# Supplementary Note: Residue swaps in a nanobody against a haloarchaeal DUF86 domain-containing protein

The target is a DUF86 domain-containing protein from Halobacteria.

Target sequence: MGLQKKEIESLGNAGILSPNVQDQMEEAVGFRNILAHRYGDVNHDVVYAVLHNDLHWFDQFQQEIAQWFQQRD

Starting nanobody, numbered sequentially along the chain: QVQLVESGGGLVQAGGSLRLSCAASGFTFSIYMMHWYRQAPGKEREWVAAIFRKTGRTHYADSVKGRFTISRDNAKNTVYLQMNSLKPEDTAVYYCNVSEELSETDFDSYWGQGTQVTVSA

A model of the two together, with the target as the first chain:
Amino acid sequence: MGLQKKEIESLGNAGILSPNVQDQMEEAVGFRNILAHRYGDVNHDVVYAVLHNDLHWFDQFQQEIAQWFQQRD
Amino acid sequence: QVQLVESGGGLVQAGGSLRLSCAASGFTFSIYMMHWYRQAPGKEREWVAAIFRKTGRTHYADSVKGRFTISRDNAKNTVYLQMNSLKPEDTAVYYCNVSEELSETDFDSYWGQGTQVTVSA
């Protein structure tokens, strides 16, 4: 089971994600889940299209997570 | 009372253009992710394009990238599909769909009745 909206929301509520990154990631995950529901969980072309078009936001998500870890002692 | 009505389909020569519209009534469509799908004779219904509700980001199937553009007008509760450089392979019934994930196991979805697009060689 991959990343879900509830996990992204929790990271946003904890102040780990910026609001814009939270919105972009929640919509990308929602899109993945809607299309997986329609086609089943093995439509790699749809999943690939989402990842390919949203690489910037996945990178920003990873960057914000990494920054949070770097700030911890 | 929830209703999606597609329009704008028709017969067009290869290389031509059409603009499809999908008008929604009975709900506020801006809370849904909006999609176009199509179904050619003898084939499974396939996803074509999507536009996100909050961010407005768009996504396209590889077969239509660069030729089709999805857009919306929230004030008119309408989503559009501009189809350029049409090919005979684009011949299909085109369906408007609105969808939202309510929970990991619960989805809300509405379909229109479809509009026929026929592209002659």

Every structure and outcome below is a structure prediction model's reading of the interface, and none was measured in a laboratory.

## CDR2 against the target helices

Round 1 tested Phe52 to Met, with the starting design as the first reference, meaning the best design so far. Carrying this swap, the binder was predicted to attach to the target about as firmly as before. Position 52 lies in CDR2, where the binder's Phe52 packed against the target's Glu27 and Phe31. Met52 packed against the same two residues, and the binder's Lys54 also came to rest on the target's Asp23. A likely reason for the tie is that Met, like Phe, is large and nonpolar enough to cover this patch. The reference was unchanged.

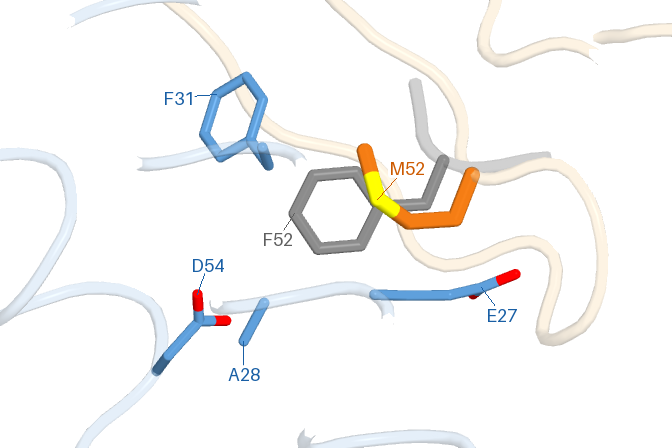
Close-up of Phe52 to Met, with the old side chain in gray, the new one in orange and the target's residues, including Glu27 and Phe31, in blue. Dashes in these pictures mark polar contacts in a single prediction; the text goes by what most predictions agree on, which may be fewer bonds.

Round 2 combined three swaps: Lys54 to Ser and Arg57 to Lys in CDR2, and Glu100 to Leu in CDR3. Summed up in a word, the predicted effect on binding was worse, and by a large margin. In the reference, Lys54 formed a salt bridge with the target's Asp23, and Arg57 formed one with the target's Asp54, while Glu100 had no steady contact. The model did not settle on a trustworthy placement for the new side chains, so their contacts cannot be read. Ser carries no charge to pair with Asp23, which may have contributed, but the three swaps were not separated. The starting design remained the reference.

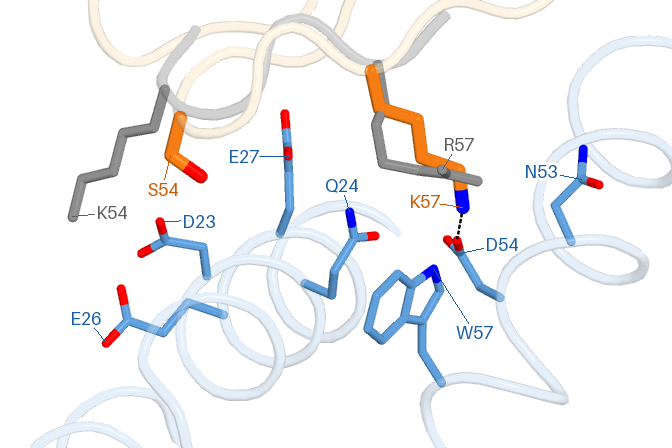
Close-up of Lys54 to Ser and Arg57 to Lys, with the target's Asp23, Glu26, Glu27 and Asp54 among the residues drawn.

## CDR1 and its neighbors

Round 3 combined Met34 to Phe in CDR1, Arg53 to Ser in CDR2 and Ser99 to Ile in CDR3. In the modelled complex, this variant was predicted to bind about as favorably as the reference. Neither the old nor the new residue at 34 or 53 had a steady contact with the target. At 99, Ser and Ile alike only grazed the target's Ile34. With so little changed at the interface, a near tie is unsurprising. The reference stayed as it was.

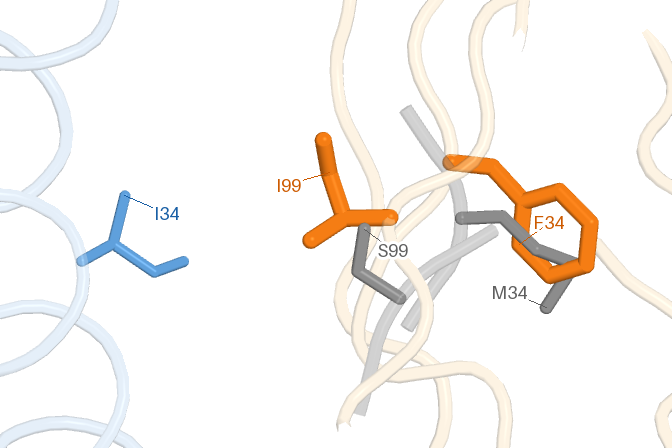
Close-up of Met34 to Phe and Ser99 to Ile, with the target's Ile34.

Round 4 combined Tyr32 to Leu in CDR1, Arg53 to Ser in CDR2 and Glu104 to Asp in CDR3. With these in place, the binder was predicted to outperform the reference. Tyr32 had made no steady contact, whereas Leu32 packed against the target's Glu27, Gly30 and Ile34. Ser53 lightly touched Glu27. Glu104 had grazed the target's Gln4 and Lys6; Asp104 instead made a hydrogen bond through its backbone to the target's Asn33. The binder's Lys54 gained packing on Asp23, while His59 lost its hydrogen bond to Asn53. The nonpolar contact between Leu32 and Ile34 may have helped, though the gain belongs to the trio as tested. All three swaps were carried forward in the new reference.

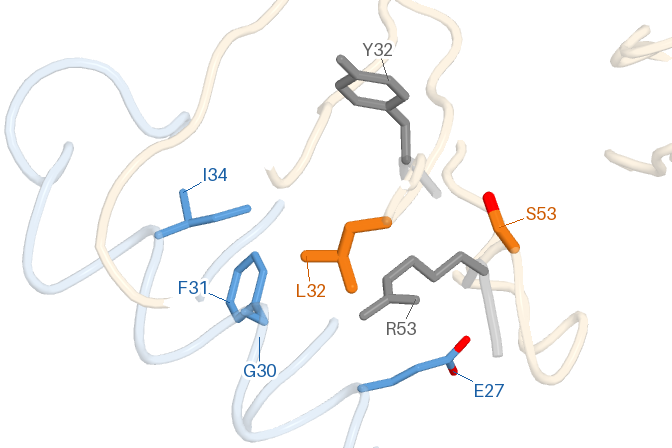
Close-up of Tyr32 to Leu and Arg53 to Ser, with the old binder laid onto the new pose and the target's Glu27, Gly30, Phe31 and Ile34 drawn.

## CDR3 across the target surface

Round 5 tested Asp108 to Ser in CDR3. The predicted affinity class was essentially unaltered. Asp108 had only grazed the target's Arg38, and Ser108 made no steady contact there. Opposite charges could in principle attract at this spot, but the contact was slight to begin with, which probably explains why losing it mattered little. Asp108 was kept in the reference.

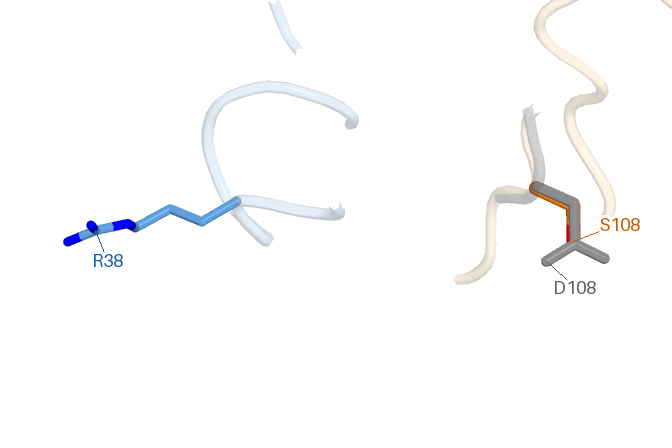
Close-up of Asp108 to Ser, with the target's Arg38.

Round 6 tested Ser99 to Trp, also in CDR3. With Trp99 in place, the target was predicted to be engaged better than by the reference. Ser99 had barely reached the target's Ile34, while Trp99 packed against the target's Phe31 and Val42. Elsewhere, the binder's Asp104 formed a salt bridge with Lys5, its Asp106 formed one with Arg38, and its Phe107 packed on Arg38. Leu32, in exchange, lost its packing on Glu27, Gly30 and Ile34. The likely benefit was a large aromatic side chain covering nonpolar surface that Ser is too small to fill. Trp99 joined the reference.

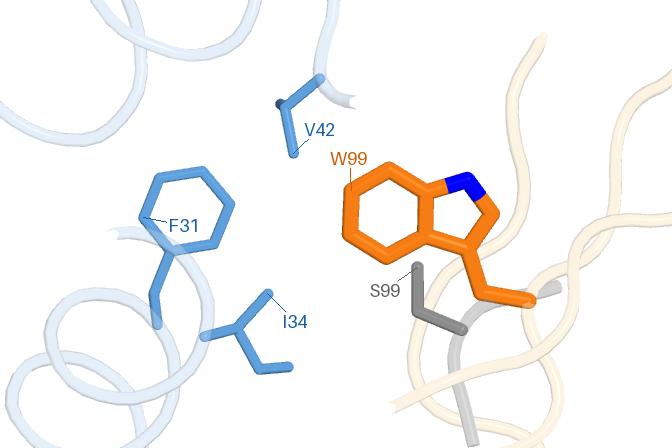
Close-up of Ser99 to Trp, with the target's Phe31, Ile34 and Val42.

## The central contacts of all three loops

Round 7 combined Met33 to Leu in CDR1 with Thr55 to His and His59 to Val in CDR2. Carrying these swaps, the binder was predicted to attach less firmly. Leu33 still packed on the target's Phe31, as Met33 had. His55 kept the contacts with Asp23 and Glu27 and added hydrogen bonds to Asp23. Val59 still packed on the target's Ala49 and Val50 but no longer on Asn53, perhaps because Val is smaller than His. Trp99 also moved from Phe31 to Ile34, and the salt bridges of Asp104 and Asp106 disappeared. The swaps were not separated, so none can be singled out. The reference did not change.

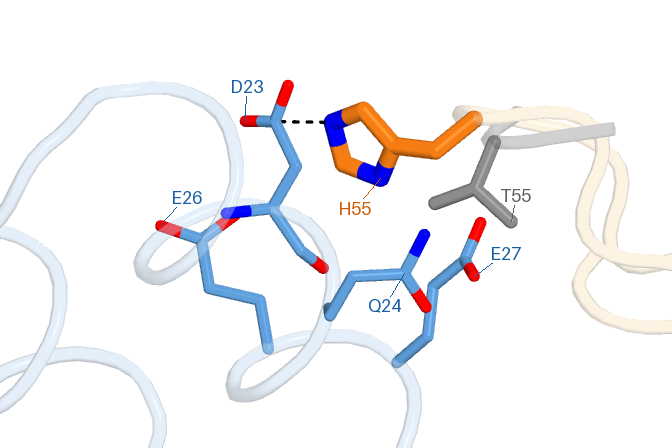
Close-up of Thr55 to His, with the target's Asp23, Gln24, Glu26 and Glu27.

Round 8 tested Phe52 to Glu in CDR2. In a word, the predicted result was worse. In this reference, Phe52 packed on the target's Glu27, Phe31 and Val50. Glu52 kept only the contact with Glu27, where two negative charges now sat close together. That repulsion, along with the lost nonpolar packing, is a reasonable explanation. Phe52 was retained.

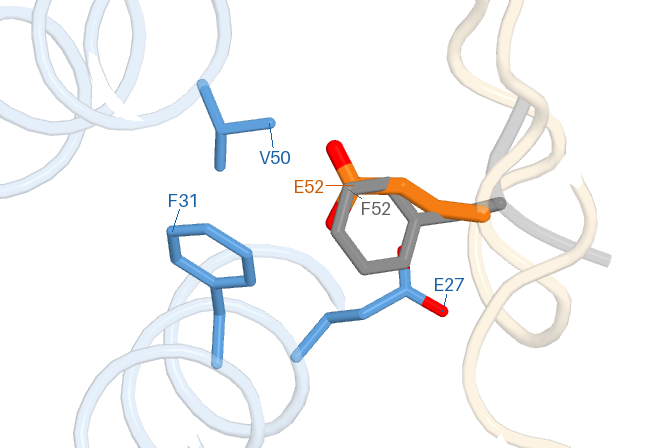
Close-up of Phe52 to Glu, with the target's Glu27, Phe31 and Val50.

Round 9 combined Met33 to Tyr in CDR1 with Trp99 to Phe and Thr105 to Gln in CDR3. In the modelled complex, this variant was predicted to bind far less favorably than the reference. Tyr33 kept the packing on the target's Phe31 and added Ile34. Phe99 packed on Ile34 and Asp41 rather than on Phe31 and Val42. Gln105 kept His37 but lost Asn33. The Asp104 and Asp106 salt bridges vanished, as did the packing of Phe107 on Arg38. The contacts do not account for so large a drop, and the swaps were not tested apart. The reference stood.

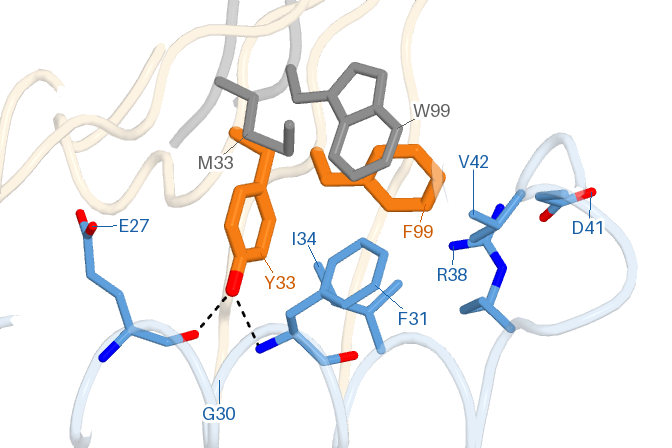
Close-up of Met33 to Tyr and Trp99 to Phe, with the target's Phe31, Ile34, Asp41 and Val42 among the residues drawn.

Round 10 returned to CDR2 with Phe52 to Ser. With Ser52 in place, the binder was predicted to underperform the reference. Ser52 made a hydrogen bond to the target's Glu27 and packed against it, but the contacts Phe52 had made with Phe31 and Val50 were gone. The small polar side chain probably could not replace that nonpolar coverage, even with a new hydrogen bond. Phe52 stayed in the reference.

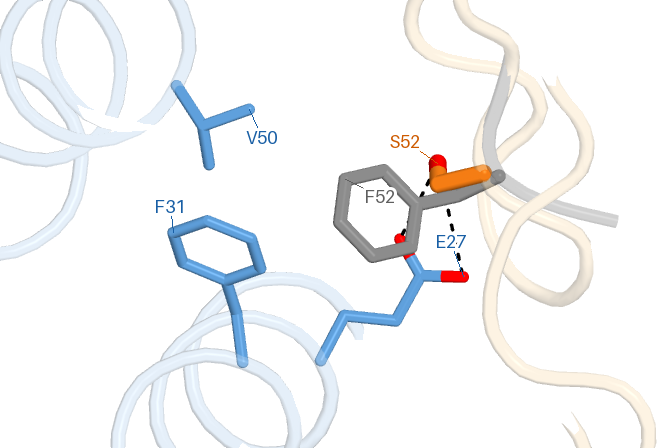
Close-up of Phe52 to Ser, with the target's Glu27, Phe31 and Val50.

Round 11 combined Trp99 to Asp and Thr105 to Asp, both in CDR3. The predicted affinity class was compromised. Asp99 formed a salt bridge with the target's Arg38 and packed on Ile34, but the packing of Trp99 on Phe31 and Val42 was lost. Asp105 kept its contact with His37, adding a hydrogen bond through its backbone, and lost Asn33. Leu32 regained its three packing contacts. One plausible reading is that the new charge pairing did not make up for the lost aromatic surface, though the two swaps were made together. Neither was carried forward.

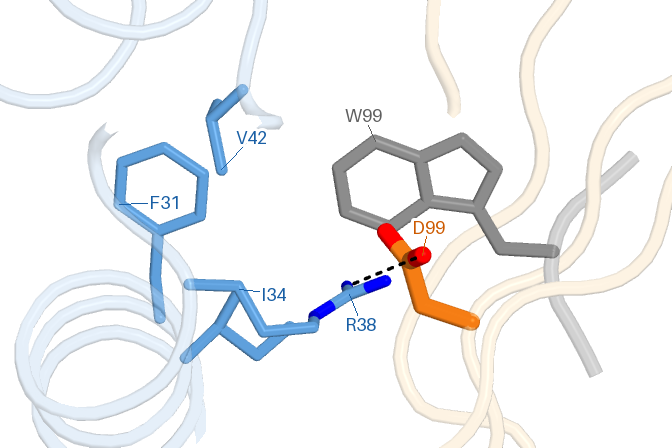
Close-up of Trp99 to Asp, with the target's Phe31, Ile34, Arg38 and Val42.

Round 12 tested Phe52 to Ile. With Ile52 in place, the target was predicted to be engaged far worse than by the reference. Ile52 is nonpolar, like Phe, yet it packed only on the target's Glu27 and lost both Phe31 and Val50. Its smaller size may have left that surface uncovered. The reference kept Phe52.

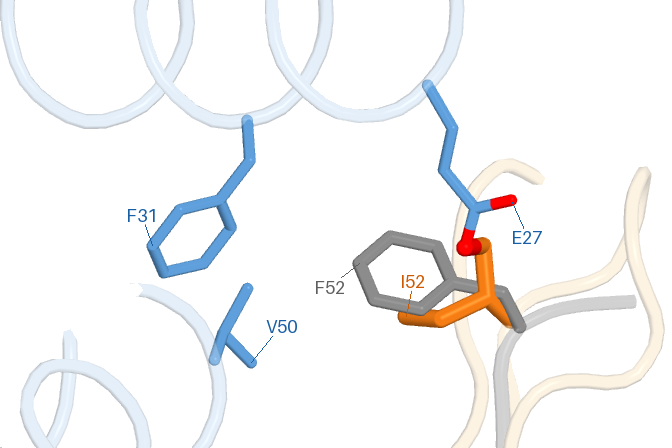
Close-up of Phe52 to Ile, with the target's Glu27, Phe31 and Val50.

## The end of CDR3

Round 13 tested Phe107 to Met. Carrying this swap, the binder was predicted to attach less firmly. Phe107 had packed on the target's Ile34, Arg38 and Val42, with a hydrogen bond from its backbone to Arg38. Met107 kept that hydrogen bond and the packing on Ile34, but not the packing on Arg38 or Val42. The loss of the broad aromatic ring is a likely cause. Phe107 remained.

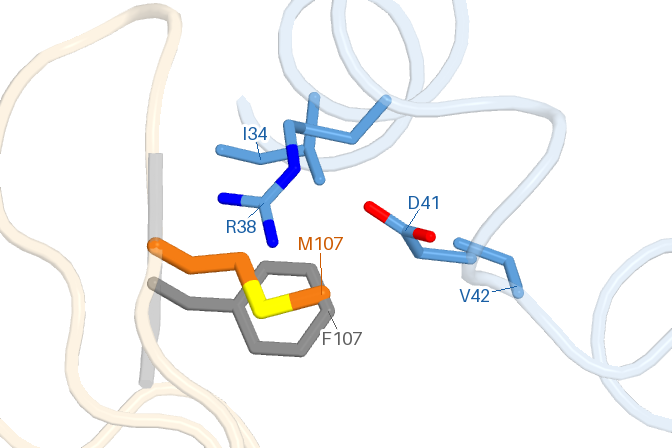
Close-up of Phe107 to Met, with the target's Ile34, Arg38, Asp41 and Val42.

Round 14 tested Ser109 to Asn. In a word, the predicted result was better. Ser109 had made no steady contact, and Asn109 only brushed the target's Arg38. Around it, Leu32 regained packing on Glu27, Gly30 and Ile34, while Trp99 left Phe31 and the salt bridges of Asp104 and Asp106 were lost. These contacts do not clearly explain the gain. They do suggest that those two salt bridges were not essential. Asn109 entered the reference.

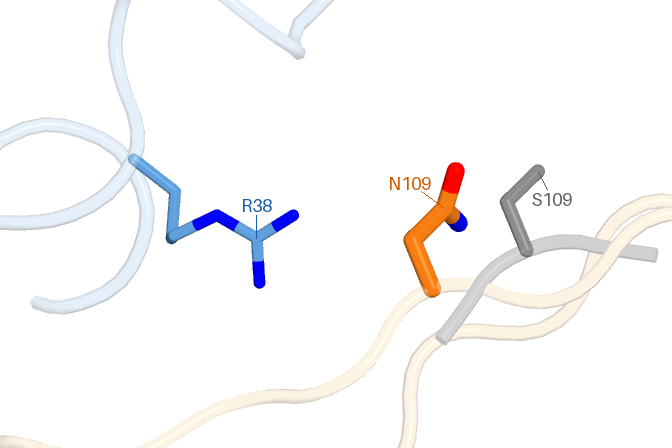
Close-up of Ser109 to Asn, with the target's Arg38.

## The inner edge of CDR1 and the end of CDR2

Round 15 combined His35 to Met in CDR1 and Arg57 to Thr in CDR2. In the modelled complex, this variant was predicted to bind more favorably than the reference. Met35 packed on the target's Val46, as His35 had. Arg57 had formed a salt bridge with Asp54 and a hydrogen bond to Asn53; Thr57 gave up both and made a hydrogen bond to Gln24. Met may suit Val46 better because it is nonpolar, but the pair was not separated. Both swaps were carried into the new reference.

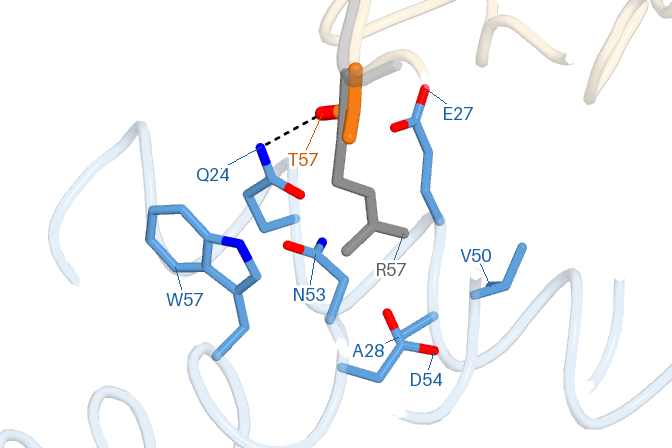
Close-up of Arg57 to Thr, with the target's Gln24, Asn53 and Asp54 among the residues drawn.

Round 16 combined Thr57 to Ser and His59 to Tyr, both in CDR2. With these in place, the binder was predicted to underperform the reference. Ser57 kept the hydrogen bond to the target's Gln24. Tyr59 kept the packing on Ala49, Val50 and Asn53 and added a hydrogen bond to Asn53. Leu32 lost its contact with Glu27, but otherwise the contacts give little reason for the decline. Thr57 and His59 were retained.

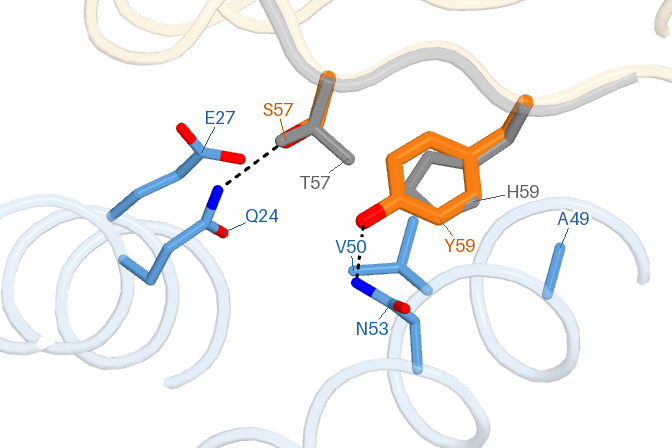
Close-up of Thr57 to Ser and His59 to Tyr, with the target's Gln24, Ala49, Val50 and Asn53 among the residues drawn.

The overall best was therefore the design from round 15, predicted to bind far better than the starting nanobody.

Final design: QVQLVESGGGLVQAGGSLRLSCAASGFTFSILMMMWYRQAPGKEREWVAAIFSKTGTTHYADSVKGRFTISRDNAKNTVYLQMNSLKPEDTAVYYCNVWEELSDTDFDNYWGQGTQVTVSA

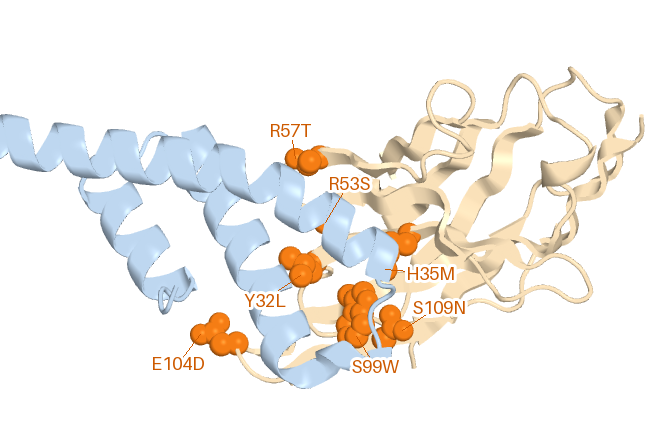
The whole final complex, with the target in pale blue, the binder in pale orange and the side chains that differ from the start shown as orange spheres.

## What this target wants from a binder

The predictions favor a broad nonpolar center with charged and polar contacts around it. At position 52, facing the target's Glu27, Phe31 and Val50, they favor a large, flexible or aromatic nonpolar side chain. Phe and Met came out about level in the starting design, whereas Glu, Ser and Ile each fell behind Phe in a later one. At 107, Phe was favored over Met. At 99, Trp was favored over Ser, and variants with Phe or Asp there did worse, though always alongside other swaps.

Leu32 and Met35 also place nonpolar side chains on the target, near Ile34 and Val46 respectively, but each arrived in a combination, so their separate value is uncertain. The same caution applies to Thr57, which bonds to Gln24. Asn109 was favored on its own, for reasons the contacts leave open.

Charge should complement the target's. In the final model, Lys54 pairs with Asp23 and Glu26, and Glu101 pairs with Lys5. The only variant to replace Lys54 did much worse, but it carried two other swaps, and Glu101 was never varied. A negative charge at 52, beside Glu27, is best avoided.

Finally, an added polar contact is no guarantee of a better prediction. Ser52 gained a hydrogen bond and still lost ground, while the swap pair that gave up Arg57's salt bridge moved ahead. For this target, the predictions favor keeping the nonpolar center covered before adding polar contacts at its edge.